Designing a minibinder against a Streptomyces peptidoglycan-binding protein

The target was a peptidoglycan-binding protein from Streptomyces, possibly a single domain of it.

Target sequence: MPPSPASPTAPADEPTLRRHDSGPQVVDLQRRLAQLGLWTLPQRGRFDQHLDEAVQWFQAKYGVRGDPPGVYGPATRRRLESLTS

Starting binder: MSALELVKELIKILETEEPSKETKKKVKKKFRDFRKKNPTKEPEEVMDKMFRVYQRFNADEKADEKTFKKFKKSLKKLEKFIEKVEKEKAKNQ

Computed backbone of the complex, before any changes:
């Protein structure tokens, strides 16, 4: 899979998400983590401390290494999207 | 330390220490330390259930007797689940 040319949505549609962010892309992150059983709380679109820890748990479980702990960046997004729908 | 040993230790803490924010911080730290050290040595189903129990306890902002009692009940259910999983694995060996 070509990494750069195959990712046309990096600026507007696939931002890095982190603590204090909010909005529909955070809801999508919560929804996908719920598919893996890693999010059991309301999907309110707020990147709070609990989502930060859920992302850390996901990164540790699947060996994601390209993003800071708790930050939903390109490497974490790529792995999560490959495991969810 | 195994997932079963952690769960037993957490149950003991809840049985012997008063509900407080300090006790809650202690419990949360033990979960985080376990995650960092041994995330891939346990069956995925055990780790997933452990994280879900932790997440719900952590999200409940209270550190009162009701919250701790509910968490202890969840840990006891998790303990039985882990024992079943370990028993089934030993049986297949």
């Amino acid at each position: 899979m070509p990494p750069s040319p195959a990712s046309p949505t990096a600026p507007a549609d696939e931002p890095t998400l982190r603590r204090h962010d909010s909005g529909p892309q955070v809801v999508d992150l919560q929804r996908r983590l719920a598919q893996l059983g890693l999010w059991t709380l309301p999907q309110r679109g707020r990147f709070d401390q609990h989502l930060d820890e859920a992302v850390q748990w996901f990164q540790a479980k699947y060996g994601v290494r390209g993003d800071p702990p708790g930050v939903y960046g390109p490497a974490t997004r790529r792995r999560l999207e490959s495991l969810t729908s | 330390m195994s997932a079963l040993e952690l769960v037993k230790e957490l149950i003991k803490i809840l049985e012997t220490e008063e509900p407080s924010k300090e006790t809650k911080k202690k419990v949360k730290k033990k979960f985080r330390d376990f995650r960092k050290k041994n995330p891939t040595k346990e069956p995925e189903e055990v780790m997933d259930k452990m994280f879900r129990v932790y997440q719900r306890f952590n999200a409940d902002e209270k550190a009162d007797e009701k919250t701790f009692k509910k968490f202890k009940k969840s840990l006891k259910k998790l303990e039985k689940f882990i024992e079943k999983v370990e028993k089934e694995k030993a049986k297949n060996q």

All structures and outcomes here were computed rather than measured, so real binding may differ.

1. Scored phenylalanine 31 to methionine with methionine 47 to alanine in the binder. Predicted verdict: a gain over the starting design. On helix 3, the smaller Ala47 still lay against target Trp57, while position 31 on helix 2 had no steady target contact before or after. Binder Arg52 gained a hydrogen bond to the target's Gly37 backbone, and Arg35 lost one to target Gln56. That trade did not clearly explain the gain. This candidate became the baseline.

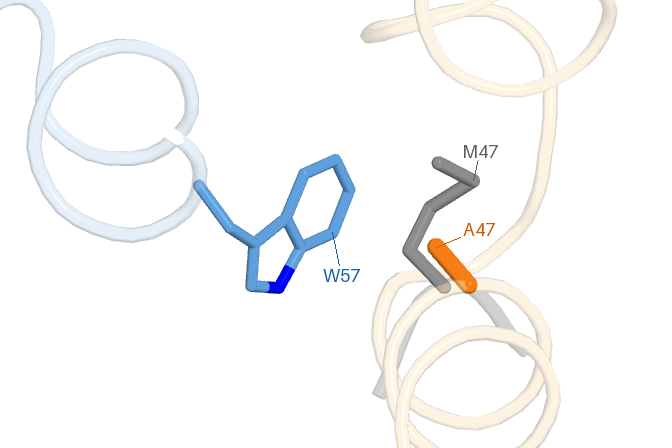
Methionine 47 to alanine beside target Trp57, with the old side chain in gray, the new one in orange and the target in blue. The close-ups each come from a single predicted structure, whose polar contacts are dashed; the text goes by what most predictions agree on, which may be fewer bonds.

2. It seemed from the prediction that the candidate with phenylalanine 51 to glutamine, glutamine 55 to histidine and arginine 56 to glutamine bound far less strongly than the baseline. It could not be placed reliably on the target. All three sites were on helix 3, where Phe51 had rested against target Leu38, Ala54 and Trp57, and Arg56 against Thr40. Binder Gln55 had hydrogen-bonded to the target backbone at Leu38 and Thr40, and to the Thr40 side chain. Nonpolar packing and hydrogen bonding may have suffered together.

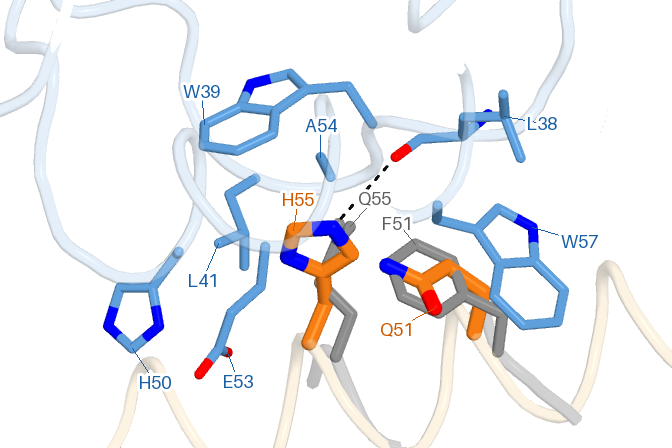
Glutamine 55 to histidine and phenylalanine 51 to glutamine, near target Leu38, Trp39, Ala54 and Trp57.

3. Status of arginine 35 to tyrosine, tyrosine 54 to isoleucine and alanine 59 to serine: predicted affinity greatly diminished versus the baseline. No trustworthy complex emerged. Previously, binder Arg35 had touched target Trp57, Tyr54 had hydrogen-bonded to target Glu53, and Ala59 had sat against target Leu41 and His50. Isoleucine lacks a hydroxyl to offer the glutamate, which was one possible cost.

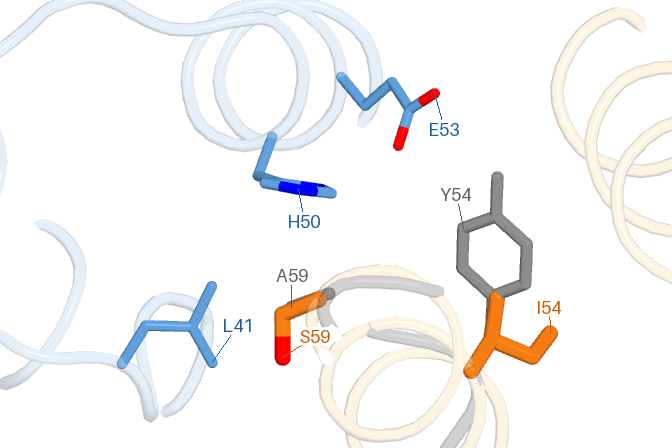
Alanine 59 to serine and tyrosine 54 to isoleucine, with target Leu41, His50 and Glu53.

4. Scored phenylalanine 51 to tyrosine with arginine 52 to aspartate. Predicted verdict: a large loss. The binding mode was uncertain, leaving only the old contacts as a guide. Tyrosine added a hydroxyl where Phe51 had met a nonpolar target patch, and aspartate could not donate the hydrogen bond that Arg52 had made to target Gly37. Either could have mattered.

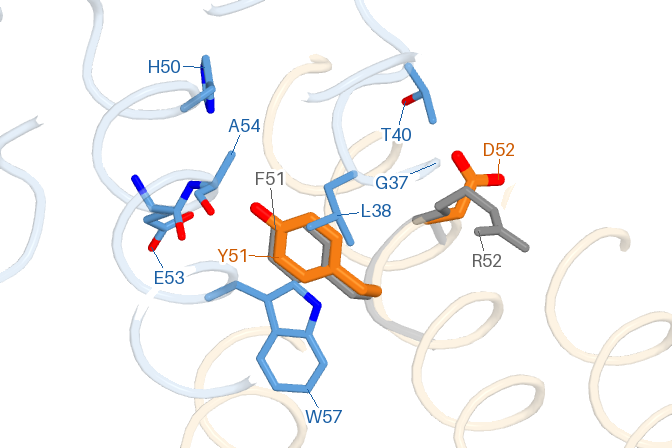
Phenylalanine 51 to tyrosine and arginine 52 to aspartate, laid onto the baseline pose near target Gly37, Leu38, Thr40 and Trp57.

5. The candidate with glutamate 44 to aspartate, aspartate 48 to glutamate and tyrosine 54 to leucine seemed, as modelled, to bind far less strongly than the baseline. The shorter Asp44 lost a salt bridge to target Lys61, while Glu48 kept its own and also reached target Leu38 and Trp57. Leu54 made no steady contact, so target Glu53 lost its bond from the tyrosine, as well as one from binder Asn58. Binder Arg52 also lost its backbone bond. The extra packing, including some from binder Pro43, apparently could not offset these polar losses.

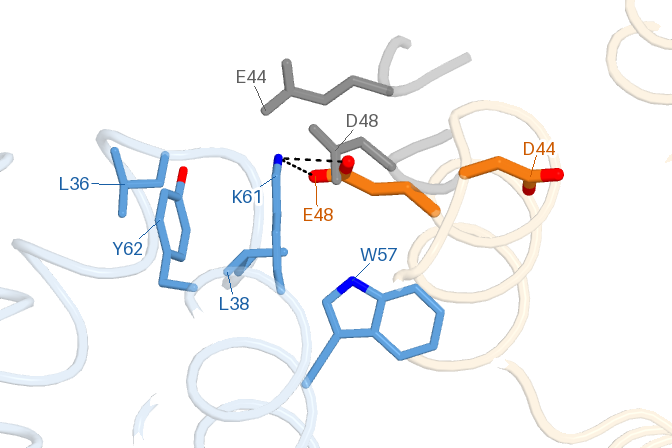
Aspartate 48 to glutamate and glutamate 44 to aspartate, near target Leu38, Trp57 and Lys61.

6. Status of phenylalanine 51 to lysine, arginine 52 to leucine and alanine 59 to tyrosine: predicted affinity roughly retained. Of the phenylalanine's target partners, Lys51 kept only Trp57. However, Leu52 now covered target Leu38 and Trp57, and Tyr59 reached target Pro42 as well as Leu41 and His50. This new packing may have compensated for the missing ring and other losses, including the bond from binder Tyr54 to target Glu53. The baseline stayed unchanged.

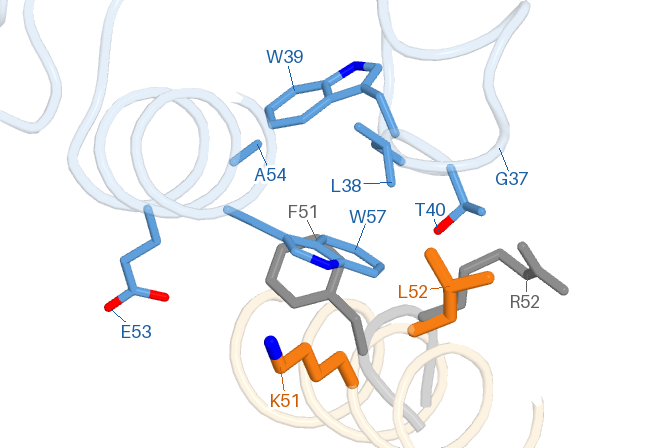
Arginine 52 to leucine and phenylalanine 51 to lysine, near target Gly37, Leu38, Ala54 and Trp57.

7. Scored glutamine 55 to threonine with alanine 59 to serine. Predicted verdict: a large loss. No dependable bound arrangement was found. Threonine was probably too short to reproduce the glutamine's bonds to target Leu38 and Thr40, while serine put a polar group where alanine had met target Leu41. The two effects could not be separated.

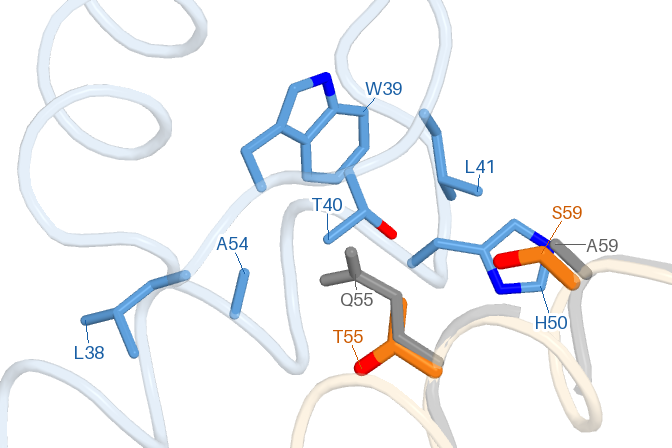
Glutamine 55 to threonine and alanine 59 to serine, superimposed on the baseline pose near target Leu38, Thr40, Leu41 and His50.

8. It seemed from the prediction that arginine 52 to lysine, tyrosine 54 to asparagine and arginine 56 to lysine together bound much more weakly than the baseline. Lys52 touched target Gly37 without the old hydrogen bond, and Lys56 stayed against target Thr40. Asn54 had no lasting contact, and binder Asn58 again lost its bond to target Glu53. As in candidate 5, removing the tyrosine coincided with losing both bonds to that glutamate, suggesting that it helped seat this part of helix 3.

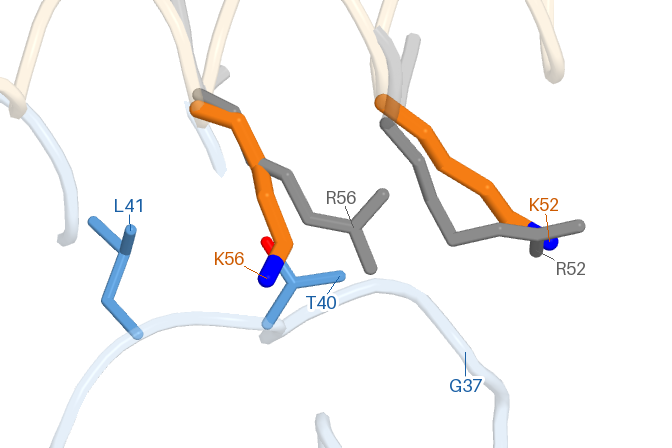
Arginine 52 to lysine and arginine 56 to lysine, with target Gly37, Thr40 and Leu41.

9. Status of arginine 52 to serine, arginine 56 to histidine and asparagine 58 to lysine: expected affinity fell far below the baseline. The binder's placement was unresolved. The arginines had met the target loop at Gly37 and Thr40, which shorter residues might not reach. Lysine could in principle have paired with target Glu53 in place of Asn58, but a complementary charge was not enough in this combination.

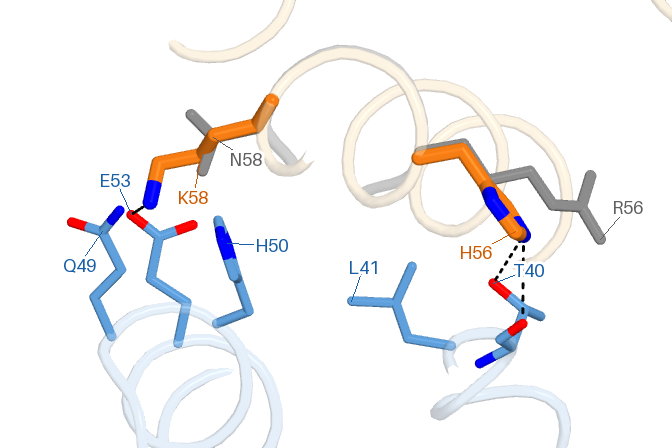
Asparagine 58 to lysine and arginine 56 to histidine, near target Thr40, His50 and Glu53.

10. Scored arginine 35 to phenylalanine with glutamine 55 to methionine. Predicted verdict: a large loss. Phe35 preserved the contact with target Trp57, and Met55 still lay against target Trp39 and Leu41, but the hydrogen bonds to target Leu38 and Thr40 disappeared. Methionine has about the reach of glutamine without its amide, so those missing bonds were the likeliest cause, although position 35 could have contributed.

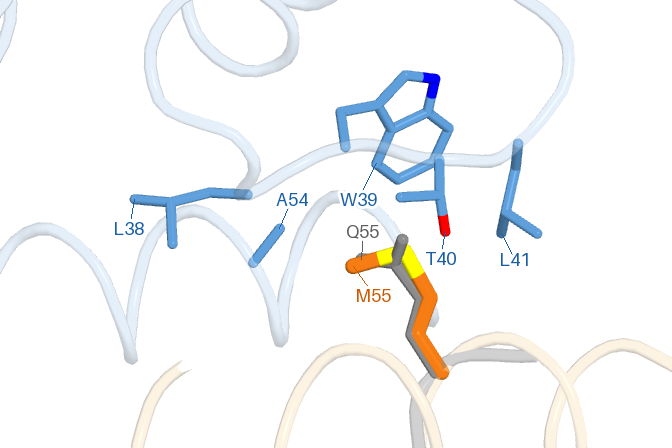
Glutamine 55 to methionine, beside target Leu38, Trp39, Thr40 and Leu41.

11. The candidate with arginine 35 to proline, proline 43 to leucine and alanine 63 to asparagine seemed, as modelled, to bind more strongly than the baseline. None of the new residues, in helix 2, helix 3 and a loop respectively, touched the target steadily. Target Trp57 instead exchanged binder Arg35 and Ala47 for Met31, Phe34 and Lys36, while binder Arg52 lost its backbone bond. Proline constrains the backbone, so adding one and removing another may have shifted how the helices met the tryptophan. All three replacements entered the baseline.

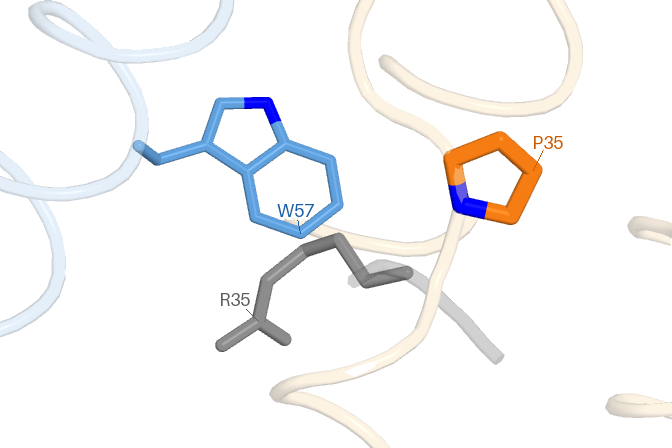
Arginine 35 to proline, with target Trp57.

12. Status of glutamate 22 to lysine and lysine 28 to arginine, both on helix 2: predicted affinity about level with the new baseline. Position 22 had no steady target contact in either form. Lys28 had hydrogen-bonded to target Gln49, whereas Arg28 only grazed target Glu53. The added positive charge brought no evident benefit, and the candidate was not carried forward.

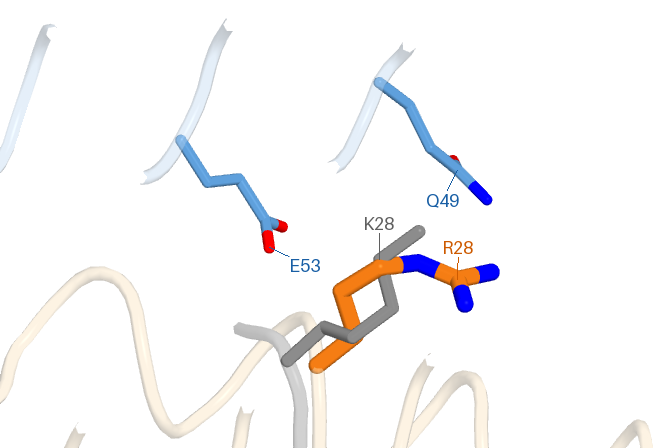
Lysine 28 to arginine, with target Gln49 and Glu53.

13. Scored aspartate 48 to glutamate with phenylalanine 51 to methionine. Predicted verdict: a large loss. Although charge and hydrophobic character were conserved, no credible complex resulted. A longer acid may have altered the salt bridge to target Lys61, or flexible methionine may have fitted target Leu38, Ala54 and Trp57 less well than the flat ring.

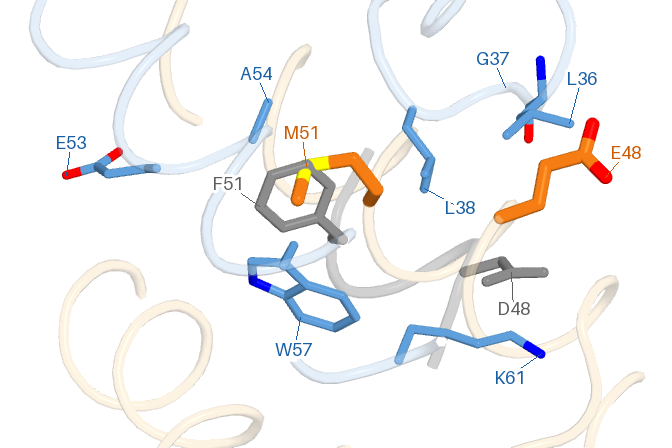
Phenylalanine 51 to methionine and aspartate 48 to glutamate, near target Leu38, Ala54, Trp57 and Lys61.

14. It seemed from the prediction that the candidate with phenylalanine 34 to isoleucine and glutamine 55 to glutamate bound far less strongly than the baseline. Its position on the target was unclear. Isoleucine removed a ring that had leaned on target Trp57. Glutamate has glutamine's shape but, when charged, cannot donate a hydrogen bond, which probably made it a poor partner for the target loop's backbone.

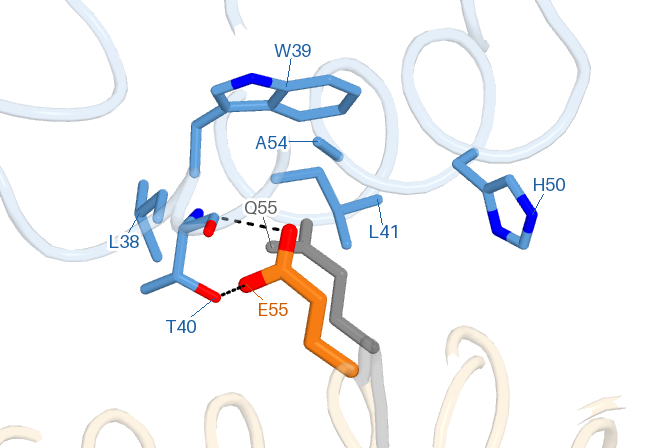
Glutamine 55 to glutamate, beside target Leu38, Trp39, Thr40 and Leu41.

15. Status of alanine 47 to isoleucine, arginine 52 to lysine and glutamine 55 to methionine: computed affinity sharply diminished versus the baseline. The model gave no reliable docking. Ala47 had only brushed target Trp57, and Arg52 had lain against target Gly37 and Thr40. The replacement shared with candidate 10 again pointed to the missing amide at binder position 55, without clearing the other two.

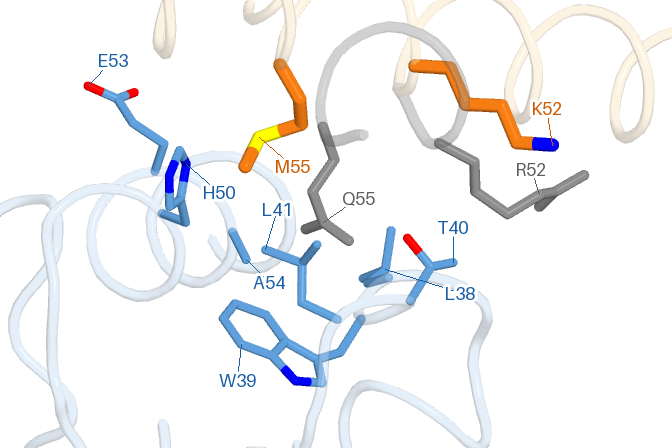
Glutamine 55 to methionine and arginine 52 to lysine, near target Leu38, Trp39, Thr40 and Leu41.

16. Scored lysine 28 to arginine with lysine 37 to valine. Predicted verdict: a gain. Arg28 only skimmed target Gln49 and Glu53, and Val37, on helix 2, gave up the lysine's contact with target Lys61. Binder Glu44 now met Lys61, while target Trp57 gained packing from Ala47 and a hydrogen bond from Asp48 as binder Met31 and Lys36 fell away. Since Arg28 had brought no evident benefit in candidate 12, relief of repulsion between the two lysines was a plausible, unproven explanation. Both replacements joined the baseline.

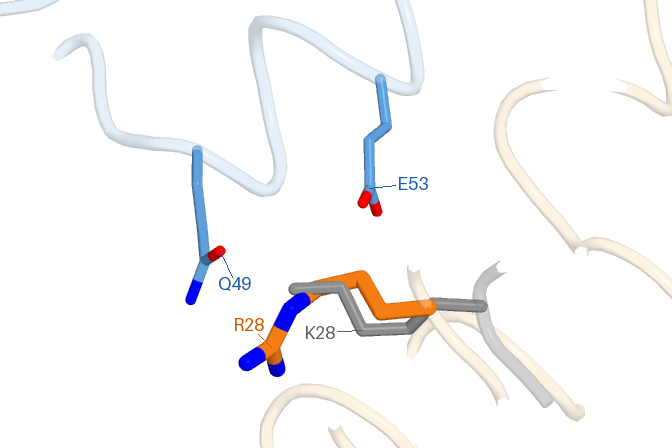
Lysine 28 to arginine, alongside target Gln49 and Glu53.

17. The candidate with methionine 31 to tryptophan and proline 35 to leucine seemed, as modelled, to bind much less strongly than the baseline. Trp31 found no steady partner where methionine had grazed target Trp57. Leu35 packed against that tryptophan, but binder Phe34 no longer did, and Glu44 and Tyr54 lost packing with target Lys61 and Glu53 respectively. The bulkier residues may have disturbed the fit by more than a new salt bridge from binder Arg32 to Glu53 could repay.

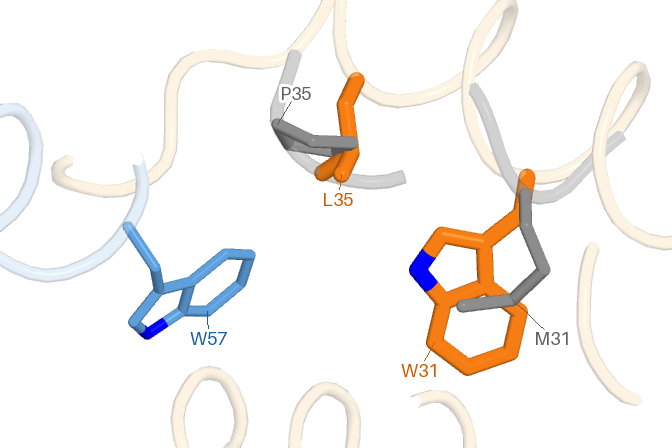
Proline 35 to leucine and methionine 31 to tryptophan near target Trp57, with the old binder laid onto the new pose.

18. Status of arginine 28 to glutamine and phenylalanine 34 to leucine: predicted affinity diminished versus the baseline. Gln28 lost the arginine's faint contacts, while Leu34 still met target Trp57. Binder Met50 also reached that tryptophan, and Arg56 gained a bond to the target's Thr40 backbone, so the contacts did not readily explain the decline. An aromatic ring may have suited position 34 better.

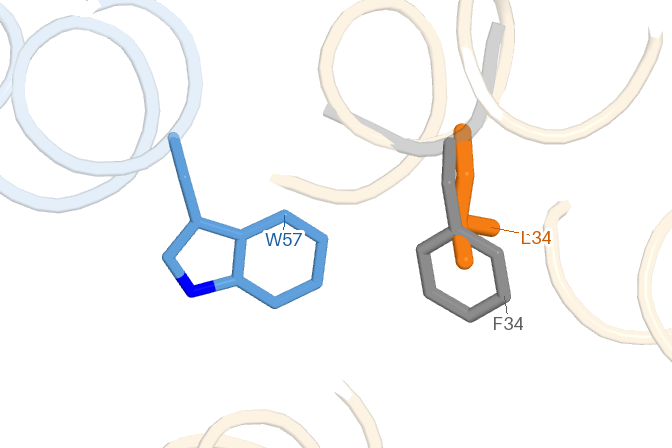
Phenylalanine 34 to leucine, with target Trp57.

The best design was candidate 16, predicted to bind far better than the start. It carried phenylalanine 31 to methionine and methionine 47 to alanine from candidate 1; arginine 35 to proline, proline 43 to leucine and alanine 63 to asparagine from candidate 11; and its own lysine 28 to arginine and lysine 37 to valine.

Final binder: MSALELVKELIKILETEEPSKETKKKVRKKMRDFPKVNPTKELEEVADKMFRVYQRFNADEKNDEKTFKKFKKSLKKLEKFIEKVEKEKAKNQ

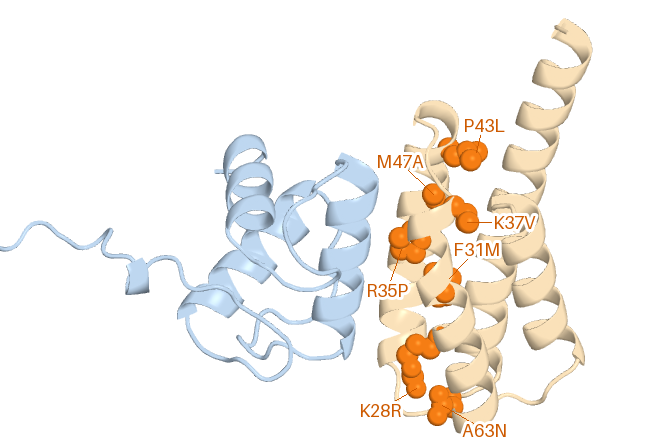
The final complex, with the target in pale blue, the binder in pale orange and side chains that differ from the start as orange spheres.

Overall, the predictions favored keeping the central contacts of helix 3 and adjusting their surroundings. The clearest preference was for an amide at binder position 55, where glutamine bonded to target Leu38 and Thr40 and lay against Trp39 and Leu41. Binder Arg52, Arg56 and Ala59 flanked it along the same target loop. Target Glu53 was best served by the hydrogen-bond donors Tyr54 and Asn58, and target Lys61 by the acids Glu44 and Asp48, perhaps helped by having no lysine at binder position 37. Around target Trp57, the favored design placed the rings of Phe34 and Phe51, a small Ala47 and a hydrogen bond from Asp48.

The predictions argued against replacing binder Gln55 or Tyr54, since every candidate that did so fared far worse. Losing Phe51 was tolerated only alongside new packing at positions 52 and 59, and even conservative replacements on this face could accompany large predicted losses. Because every candidate combined replacements, these preferences for individual positions remained inferences.